# Mutating a nanobody against an EVE domain-containing protein

Target, an EVE domain-containing protein from Bacteroidota: MQYWLIKSDPETYGWKEMVRDGKTSWDGIRNYAARLHLRSMKKGDRCLFYQSVKQPEVVGVVEVVKTAYPDPTAKDGDWSAVDVKVVAALPRPVTLADIKAENSLKDMVLVNNTRLSTQPVTEFQFNYILDMSRR

Starting nanobody, numbered sequentially along the chain: EVQLVESGGGLVQAGGFLRLSCELRGSTSSYYPMAWFRQAPGKEREFVAGMKNSRYYAEFVKGRFTISRDNAKSTVYLQMSSLKPEDTAIYFCARGIDGRSSVKPKVYAYWGRGTQVTVSS

The predicted pose of the binder on its target:
């Protein structure tokens, strides 16, 4: 099982919409590094759902249910989408500030590259964030 | 190129029924979410109903409206029942910019011209 973090702007598609839908396509990704990570996802992989912009925070967990396929929203180029479903809300949001304050999370891509919208997370980092959400 | 053409609006008595239709021309894909929005005079455009894999509704709908899709006809419907004077508005059909459903107007790339619904008391 691999672990990831995906970012979304709650002004367009936030956790509320994700929970309402239960399952959705994750498309419109136009960054080559993010595309690489999408293409590496496998069914059952877990993603931290991160809301960007006004309140940068991890709010939930989703699961990959359909591996990379050609992104139907792409008119040009070779782009990929995946499908995800809701697993659970975090009991408490974990903010970017909370994450940056943790020495154990200093090597997260989220901390070191704030612009990457799809990124790998180690199993240790994933579980650490889940533990933070319970405190 | 995608064009949306609404029809089925009109004048109806309170408690009445209407079915709005939205024909999609150019694209027949069911990949994109479809939605109905409405706008009354002096108010902002507000979400009414949407669908892709599932159907979702604004809270004020309270089971009175049903959104549906006929892929063979490339048409989306809004079946309206138990209509109230407060439902008086121009109703717009919209198609999403991507495959994610939303209640926010800004994530809809294509809009119809709208169809007037007037509910008399």
């Amino acid at each position: 099982m691999q672990y990831w973090l995906i970012k979304s702007d709650p002004e367009t598609y936030g956790w509320k919409e994700m929970v309402r839908d239960g399952k959705t396509s994750w498309d419109g990704i136009r960054n080559y590094a993010a595309r690489l990570h999408l293409r590496s996802m496998k069914k059952g992989d877990r993603c931290l759902f991160y809301q960007s912009v006004k309140q940068p925070e991890v709010v939930g967990v989703v699961e990959v249910v359909k591996t990379a396929y050609p992104d139907p929203t792409a008119k040009d180029g070779d782009w990929s989408a995946v499908d995800v479903k809701v697993v659970a809300a975090l009991p408490r949001p974990v903010t970017l500030a909370d994450i940056k304050a943790e020495n154990s999370l200093k090597d997260m891509v989220l901390v070191n590259n704030t612009r990457l919208s799809t990124q790998p997370v180690t199993e240790f980092q994933f579980n650490y964030i889940l533990d933070m959400s319970r405190r | 190129e995608v064009q949306l053409v609404e029809s089925g609006g009109g004048l109806v008595q309170a408690g009445g029924f209407l079915r709005l239709s939205c024909e999609l021309r150019g694209s027949t894909s069911s990949y994109y979410p479809m939605a109905w929005f409405r706008q009354a005079p002096g108010k902002e455009r507000e979400f009414v109903a949407g669908m892709k894999n599932s159907r979702y509704y604004a809270e004020f709908v309270k089971g009175r409206f049903t959104i549906s899709r006929d892929n063979a006809k490339s048409t989306v419907y809004l079946q309206m029942s138990s209509l109230k004077p407060e439902d008086t508005a121009i109703y717009f059909c919209a198609r999403g910019i991507d495959g994610r459903s939303s209640v926010k107007p800004k994530v809809y790339a294509y809009w119809g011209r709208g169809t007037q619904v007037t509910v008399s008391s």

All structures and effects on binding described here were computed rather than measured.

## Step 1: Y31→F, V107→T

In the nanobody's CDR1, Y31 hydrogen-bonded to target S25 and D27 and lay against S25 and P72. In CDR3, V107 rested on target T12. By the model, the variant was far less likely to bind, and the starting design remained the parent. No reliable pose emerged. Phenylalanine lacks tyrosine's hydrogen-bonding hydroxyl, a plausible cause, though V107→T may have contributed.

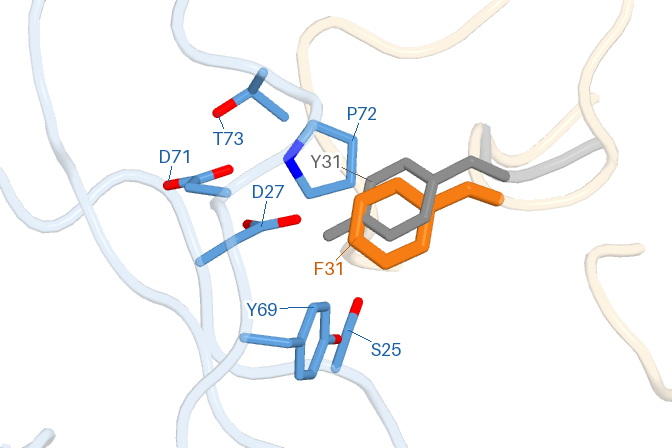
Y31→F on the parent's pose near target S25, D27 and P72, with the old side chain gray, the new one orange and target residues blue. Throughout, dashed lines are the polar contacts of just the one model drawn; some don't hold up in repeat predictions, and the text doesn't count them.

## Step 2: S29→F, G96→A, V107→A, A109→D

Of these binder residues, only V107 had a steady contact, with target T12. The model judged this variant more likely to bind, and it became the parent, carrying all four mutations forward. A107 still touched T12, and the other three stayed off the target. Elsewhere, binder Y31 gained packing on target T73, Y56 a hydrogen bond to target D21, and R100 packing on target S25. The loops may have settled differently, but no single mutation could be credited.

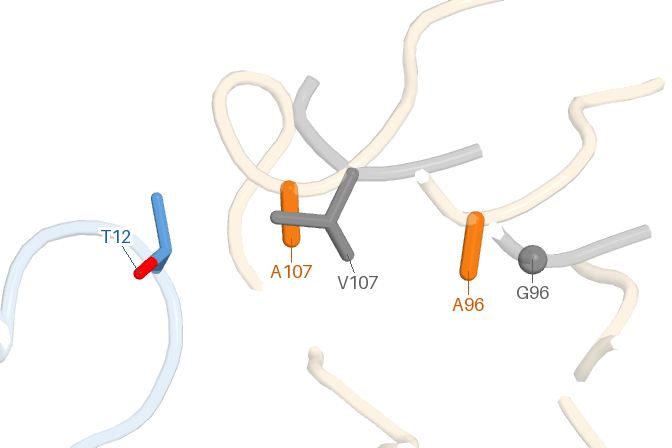
V107→A and G96→A, shown with target T12.

## Step 3: G99→H, R100→H, S101→E, A107→L

The backbones of binder G99 and S101 hydrogen-bonded to target D27 and R20, respectively, and A107 touched target T12. Binder R100 lay across target Y13, T24, S25 and W26, and held D27 by a salt bridge and a bond to its backbone. Binding became far less likely in the model, which could not place the nanobody with confidence. Histidine has neither arginine's reach nor its dependable charge, and may also have crowded position 99.

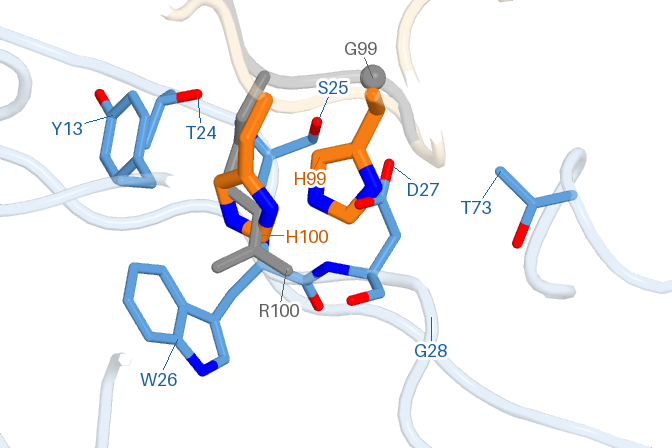
R100→H and G99→H on the parent's pose, near target Y13, W26 and D27.

## Step 4: Y31→K, G99→R, R100→K, S102→V

Binder Y31, G99 and R100 all bonded to target D27, while S102 hydrogen-bonded to the backbone of target T12. The model rated the variant far less likely to bind and found no convincing pose. Extra positive charge near an aspartate was apparently no substitute for shape and hydrogen bonding: lysine lacks arginine's flat guanidinium, and valine has no hydroxyl.

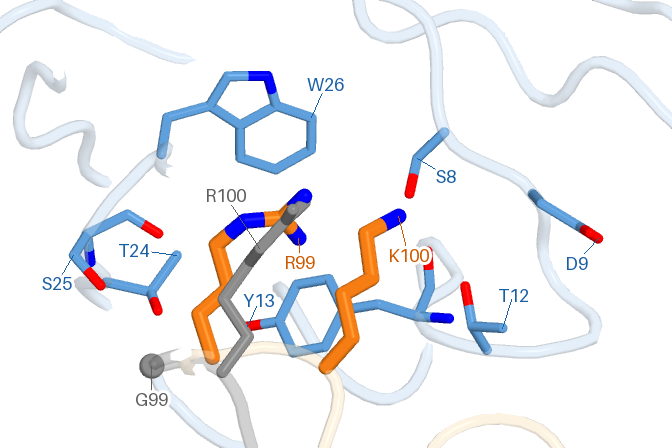
R100→K and G99→R on the parent's pose, near target Y13, T24 and W26.

## Step 5: Y31→M, Y56→F

Binder Y31 hydrogen-bonded to target S25 and D27 and packed against D27, P72 and T73. In CDR2, Y56 leaned on target R20 and bonded to D21. This pair was far less likely to bind, according to the model. M31 kept only target P72, F56 kept only target R20, and binder R100 lost its packing on target S25. Greasy contact alone probably could not replace the tyrosines' polar bonds.

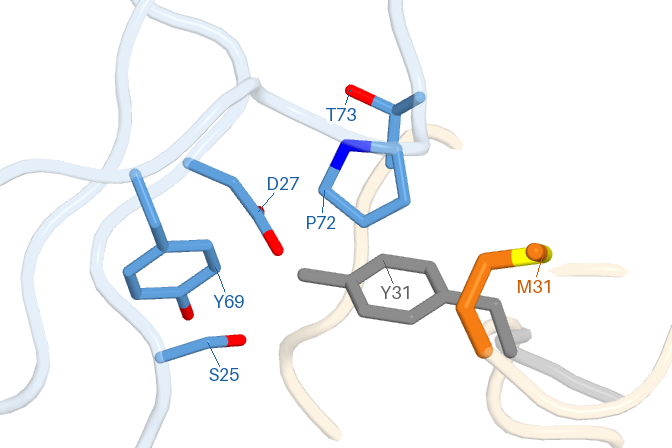
Y31→M beside target S25, D27 and P72.

## Step 6: Y56→V, V103→L

Binder Y56 contacted target R20 and D21, whereas V103 only grazed target E17 and R20. Predicted binding was far less likely, with no dependable pose. Valine may have been too short to cover R20, or leucine awkward at 103; the two effects could not be separated.

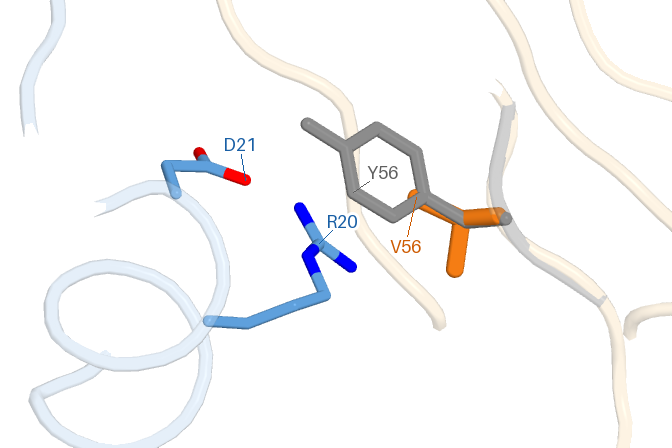
Y56→V on the parent's pose, beside target R20 and D21.

## Step 7: D98→S, R100→G

Binder D98 sat close to the like-charged target D27, while R100 paired with D27 and covered target Y13 and T24 through W26. By the model, the variant was less likely to bind. S98 and G100 merely brushed the target, although binder Y31 gained packing on target S25 and the S101 backbone bonded to target D21. Losing the arginine probably outweighed any relief from charge repulsion.

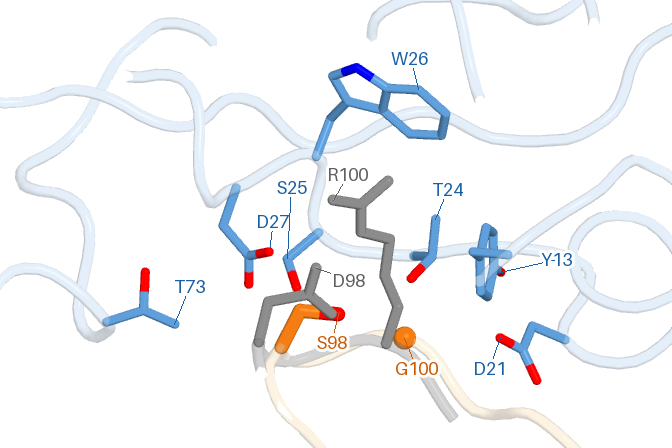
R100→G and D98→S near target Y13, W26 and D27.

## Step 8: Y32→R, S102→D

Binder Y32 packed against target T73, and S102 bonded to the backbone of target T12. The model made binding far less likely. The nanobody adopted a different pose, with R32 making no lasting contact and D102 skimming target P72 and T73. Aspartate cannot donate a hydrogen bond as serine does, and may have been unwelcome near the target's acidic E11 and E17.

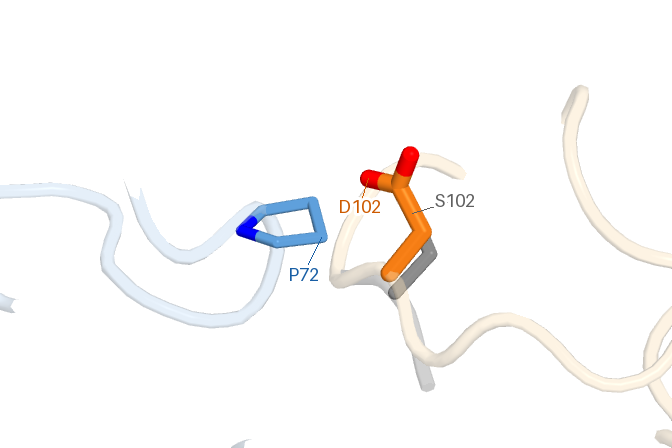
S102→D near target P72, with the old binder laid onto the new pose.

## Step 9: Y32→G, D98→Y, G99→S, A107→Y

Binder Y32 touched target T73, D98 and G99 adjoined target D27, and A107 touched target T12. In the model, the variant was about as likely to bind as the parent, which was kept. G32 lost contact, but Y98 packed on target G28 and T73, and Y107 on target E11 and T12. S99 kept the backbone bond and added a hydrogen bond to target T24. Binder K52 formed a salt bridge with target D21 as Y56 lost its bond there, and R100 lost some packing. Gains and losses seemed to cancel.

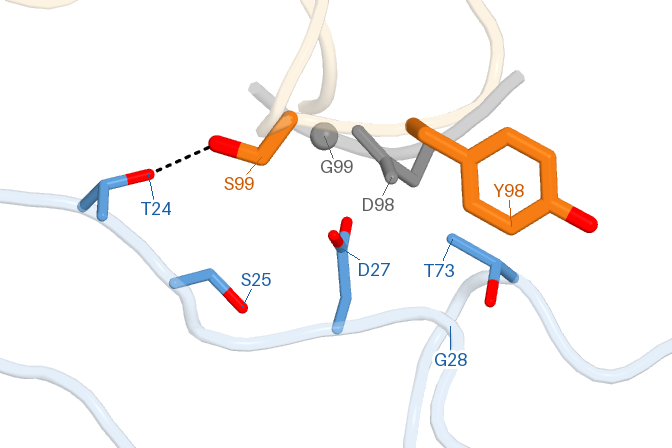
G99→S and D98→Y near target T24, D27, G28 and T73.

## Step 10: Y31→W, Y56→T

Binder Y31 spanned target S25, D27, P72 and T73, while Y56 engaged target R20 and D21. The modelled likelihood of binding was essentially unchanged, so the parent stayed. W31 packed on target S25, D27, Y69 and P72 and still hydrogen-bonded to D27, which binder D98 now also touched. T56 scarcely reached target R20. Tryptophan offers both a broad ring and a donor, which may have offset the contacts lost at 56.

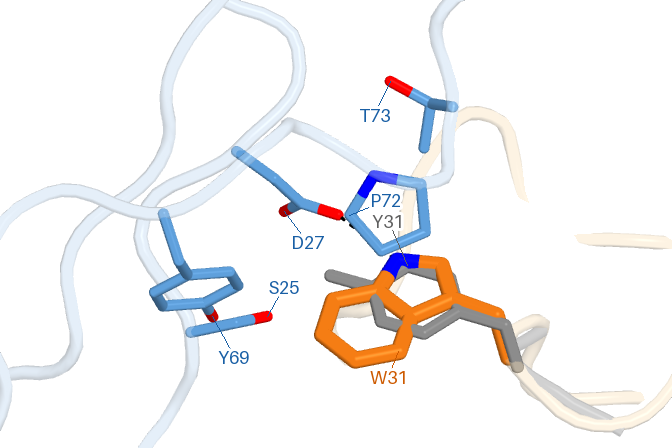
Y31→W among target S25, D27, Y69 and P72.

## Step 11: Y31→G, I97→L

Binder Y31 supplied its ring and hydroxyl to the patch around target D27, while I97 only brushed target T73. This variant came out far less likely to bind in the model. G31 made no stable contact, L97 grazed target T12, and binder R100 lost its salt bridge. New bonds from binder Y32 and K52 to target T73 and S25 did not compensate. The ring at 31 may help hold the neighbouring contacts in place.

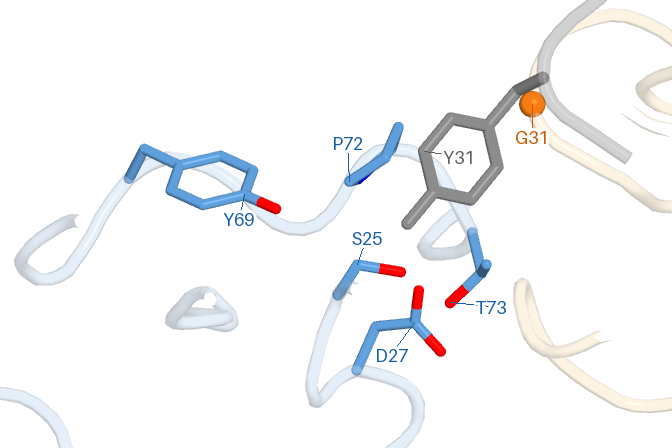
Y31→G beside target S25, D27 and P72.

## Step 12: Y31→R, D98→S, G99→A, K104→M

Binder Y31, D98 and G99 surrounded target D27. K104 bonded to the backbone of target P10, packed on E11 and formed a salt bridge with E17. The model again found binding far less likely. R31 touched only target P72 and M104 only target E11. S98 bonded to target D27, A99 kept its backbone bond, and binder K106 paired with target D9. The polar contacts lost at 31 and 104 probably mattered more than these gains.

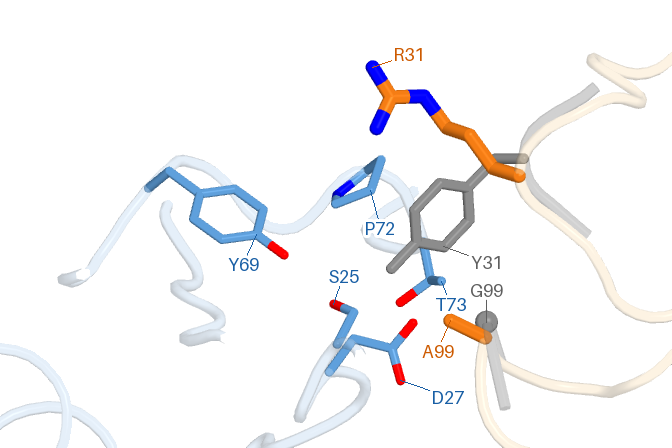
Y31→R and G99→A near target S25, D27 and P72.

## Step 13: D98→E, R100→L

Binder D98 faced the negative charge of target D27, which R100 countered. By the model's estimate the pair was far less likely to bind, and no pose was trustworthy. Glutamate retained the like charge while leucine removed the counter-charge, a plausible reason for faring worse than step 7.

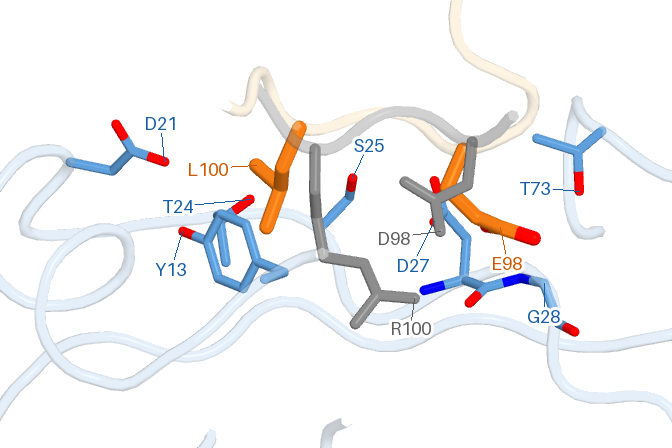
R100→L and D98→E on the parent's pose, near target Y13 and D27.

## Step 14: Y31→W, D98→Y

Binder Y31 bonded to target S25 and D27 and packed toward P72 and T73, while D98 sat charge to charge with D27. This combination was more likely to bind, by the model, and became the new parent. W31 covered target S25, D27, Y69 and P72 and kept a hydrogen bond to D27. Y98 lay on target D27 and G28, and binder R100 exchanged packing on target S25 for a bond to its backbone. Broader packing and less repulsion probably helped. Both mutations had appeared in neutral steps, where their companions may have masked a benefit, but neither was tested alone.

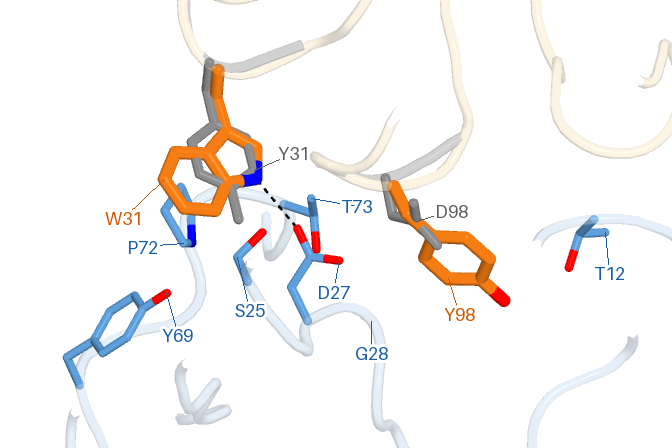
Y31→W and D98→Y around target D27, G28, Y69 and P72.

## Step 15: S101→N, K104→Y

Binder S101 bonded through its backbone to target R20, and K104 engaged target P10, E11 and E17. The model saw about the same chance of binding, and the parent was retained. N101 preserved the backbone bond. Y104 packed on target E11, T12 and E17 and hydrogen-bonded to E17, while binder K106 paired with target D9. A neutral donor with broad packing apparently could stand in for lysine.

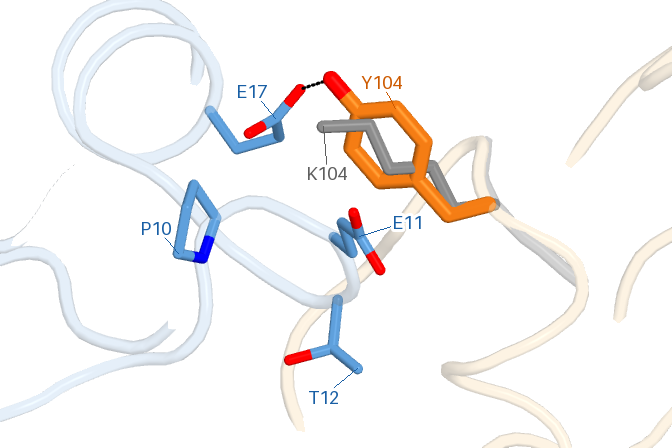
K104→Y beside target P10, E11, T12 and E17.

## Step 16: G26→D, K52→F, Y98→F, S101→I

Binder G26 had no steady contact, K52 grazed target S25, Y98 covered target D27 and G28, and S101 bonded to target R20. Binding was predicted to be far less likely, and the pose became uncertain. Branched isoleucine might have disturbed CDR3, but the contacts did not identify a cause.

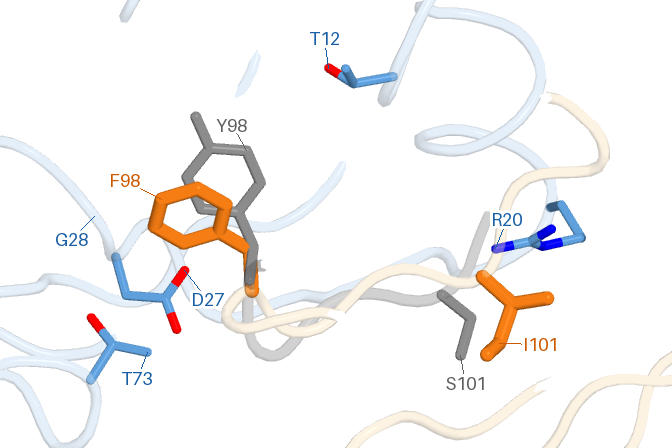
Y98→F and S101→I on the parent's pose, near target R20, D27 and G28.

## Step 17: I97→L, R100→N, S102→Y, K106→Y

Binder I97 and K106 hardly touched the target, whereas R100 gripped the stretch around target W26 and S102 bonded to target T12. The variant was far less likely to bind in the model, with no settled pose. Asparagine is short and uncharged, and tyrosine may have been too bulky for serine's place.

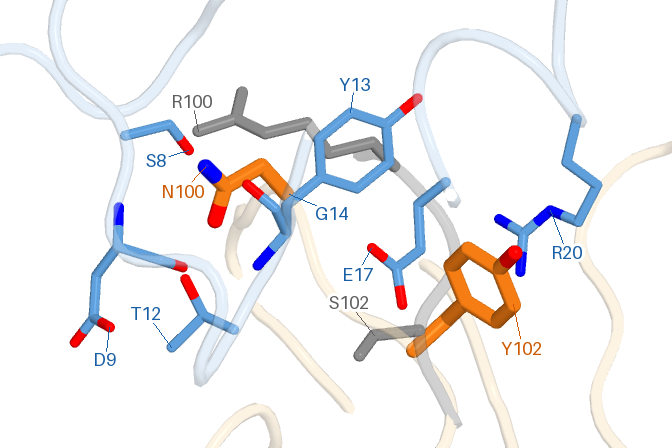
R100→N and S102→Y on the parent's pose, near target T12, Y13 and E17.

## Step 18: W31→V, R100→F, S101→Q, V103→M

Binder W31 and R100 both bonded to target D27 and packed around it, S101 bonded to target R20, and V103 brushed target E17 and R20. The model put this variant as far less likely to bind and gave no credible pose. Neither V31 nor F100 offers a side-chain donor for target D27, which probably contributed.

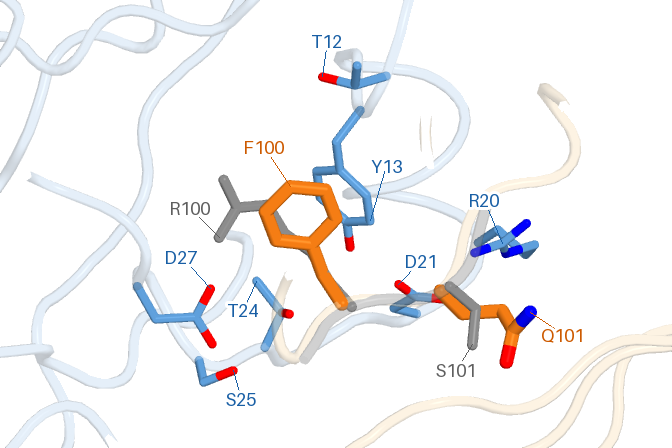
R100→F and S101→Q near target Y13, R20 and D27.

## The final design and what the target favors

The best design came from step 14 and was far more likely to bind than the start, by the model, with a confidently predicted interface. It carried S29→F, Y31→W, G96→A, D98→Y, V107→A and A109→D.

Final sequence: EVQLVESGGGLVQAGGFLRLSCELRGSTFSWYPMAWFRQAPGKEREFVAGMKNSRYYAEFVKGRFTISRDNAKSTVYLQMSSLKPEDTAIYFCARAIYGRSSVKPKAYDYWGRGTQVTVSS

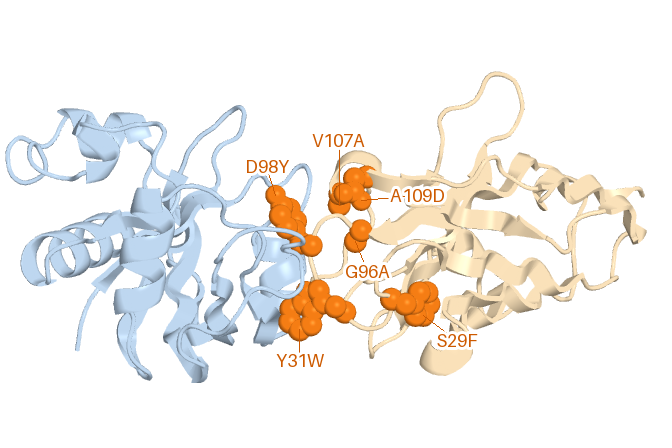
The final complex, with the target pale blue, the binder pale orange and the side chains that differ from the start as orange spheres.

The predictions favor a binder built around target D27, though mutations always came in groups, so each position's role is an inference. Binder position 100 wants arginine, pairing with D27 and lying across target Y13, T24 and W26. Position 31 wants a large aromatic with a hydrogen-bond donor, tryptophan or tyrosine. Every variant departing from either preference was predicted to be less likely to bind. At 98, the predictions lean toward tyrosine over an acid, while 99 is best kept small, with its backbone bonded to D27.

Supporting contacts come from binder Y32 on target T73, Y56 on target R20 and D21, the S101 backbone on target R20, and S102 and A107 on target T12. Position 104 suits a donor for target E17, either lysine or tyrosine. Positions 32, 56, 101 and 107 accepted some change in the right company. The predictions argue against removing the donors around target D27, putting bulk at binder 99, or replacing the small hydroxyl side chain at 102.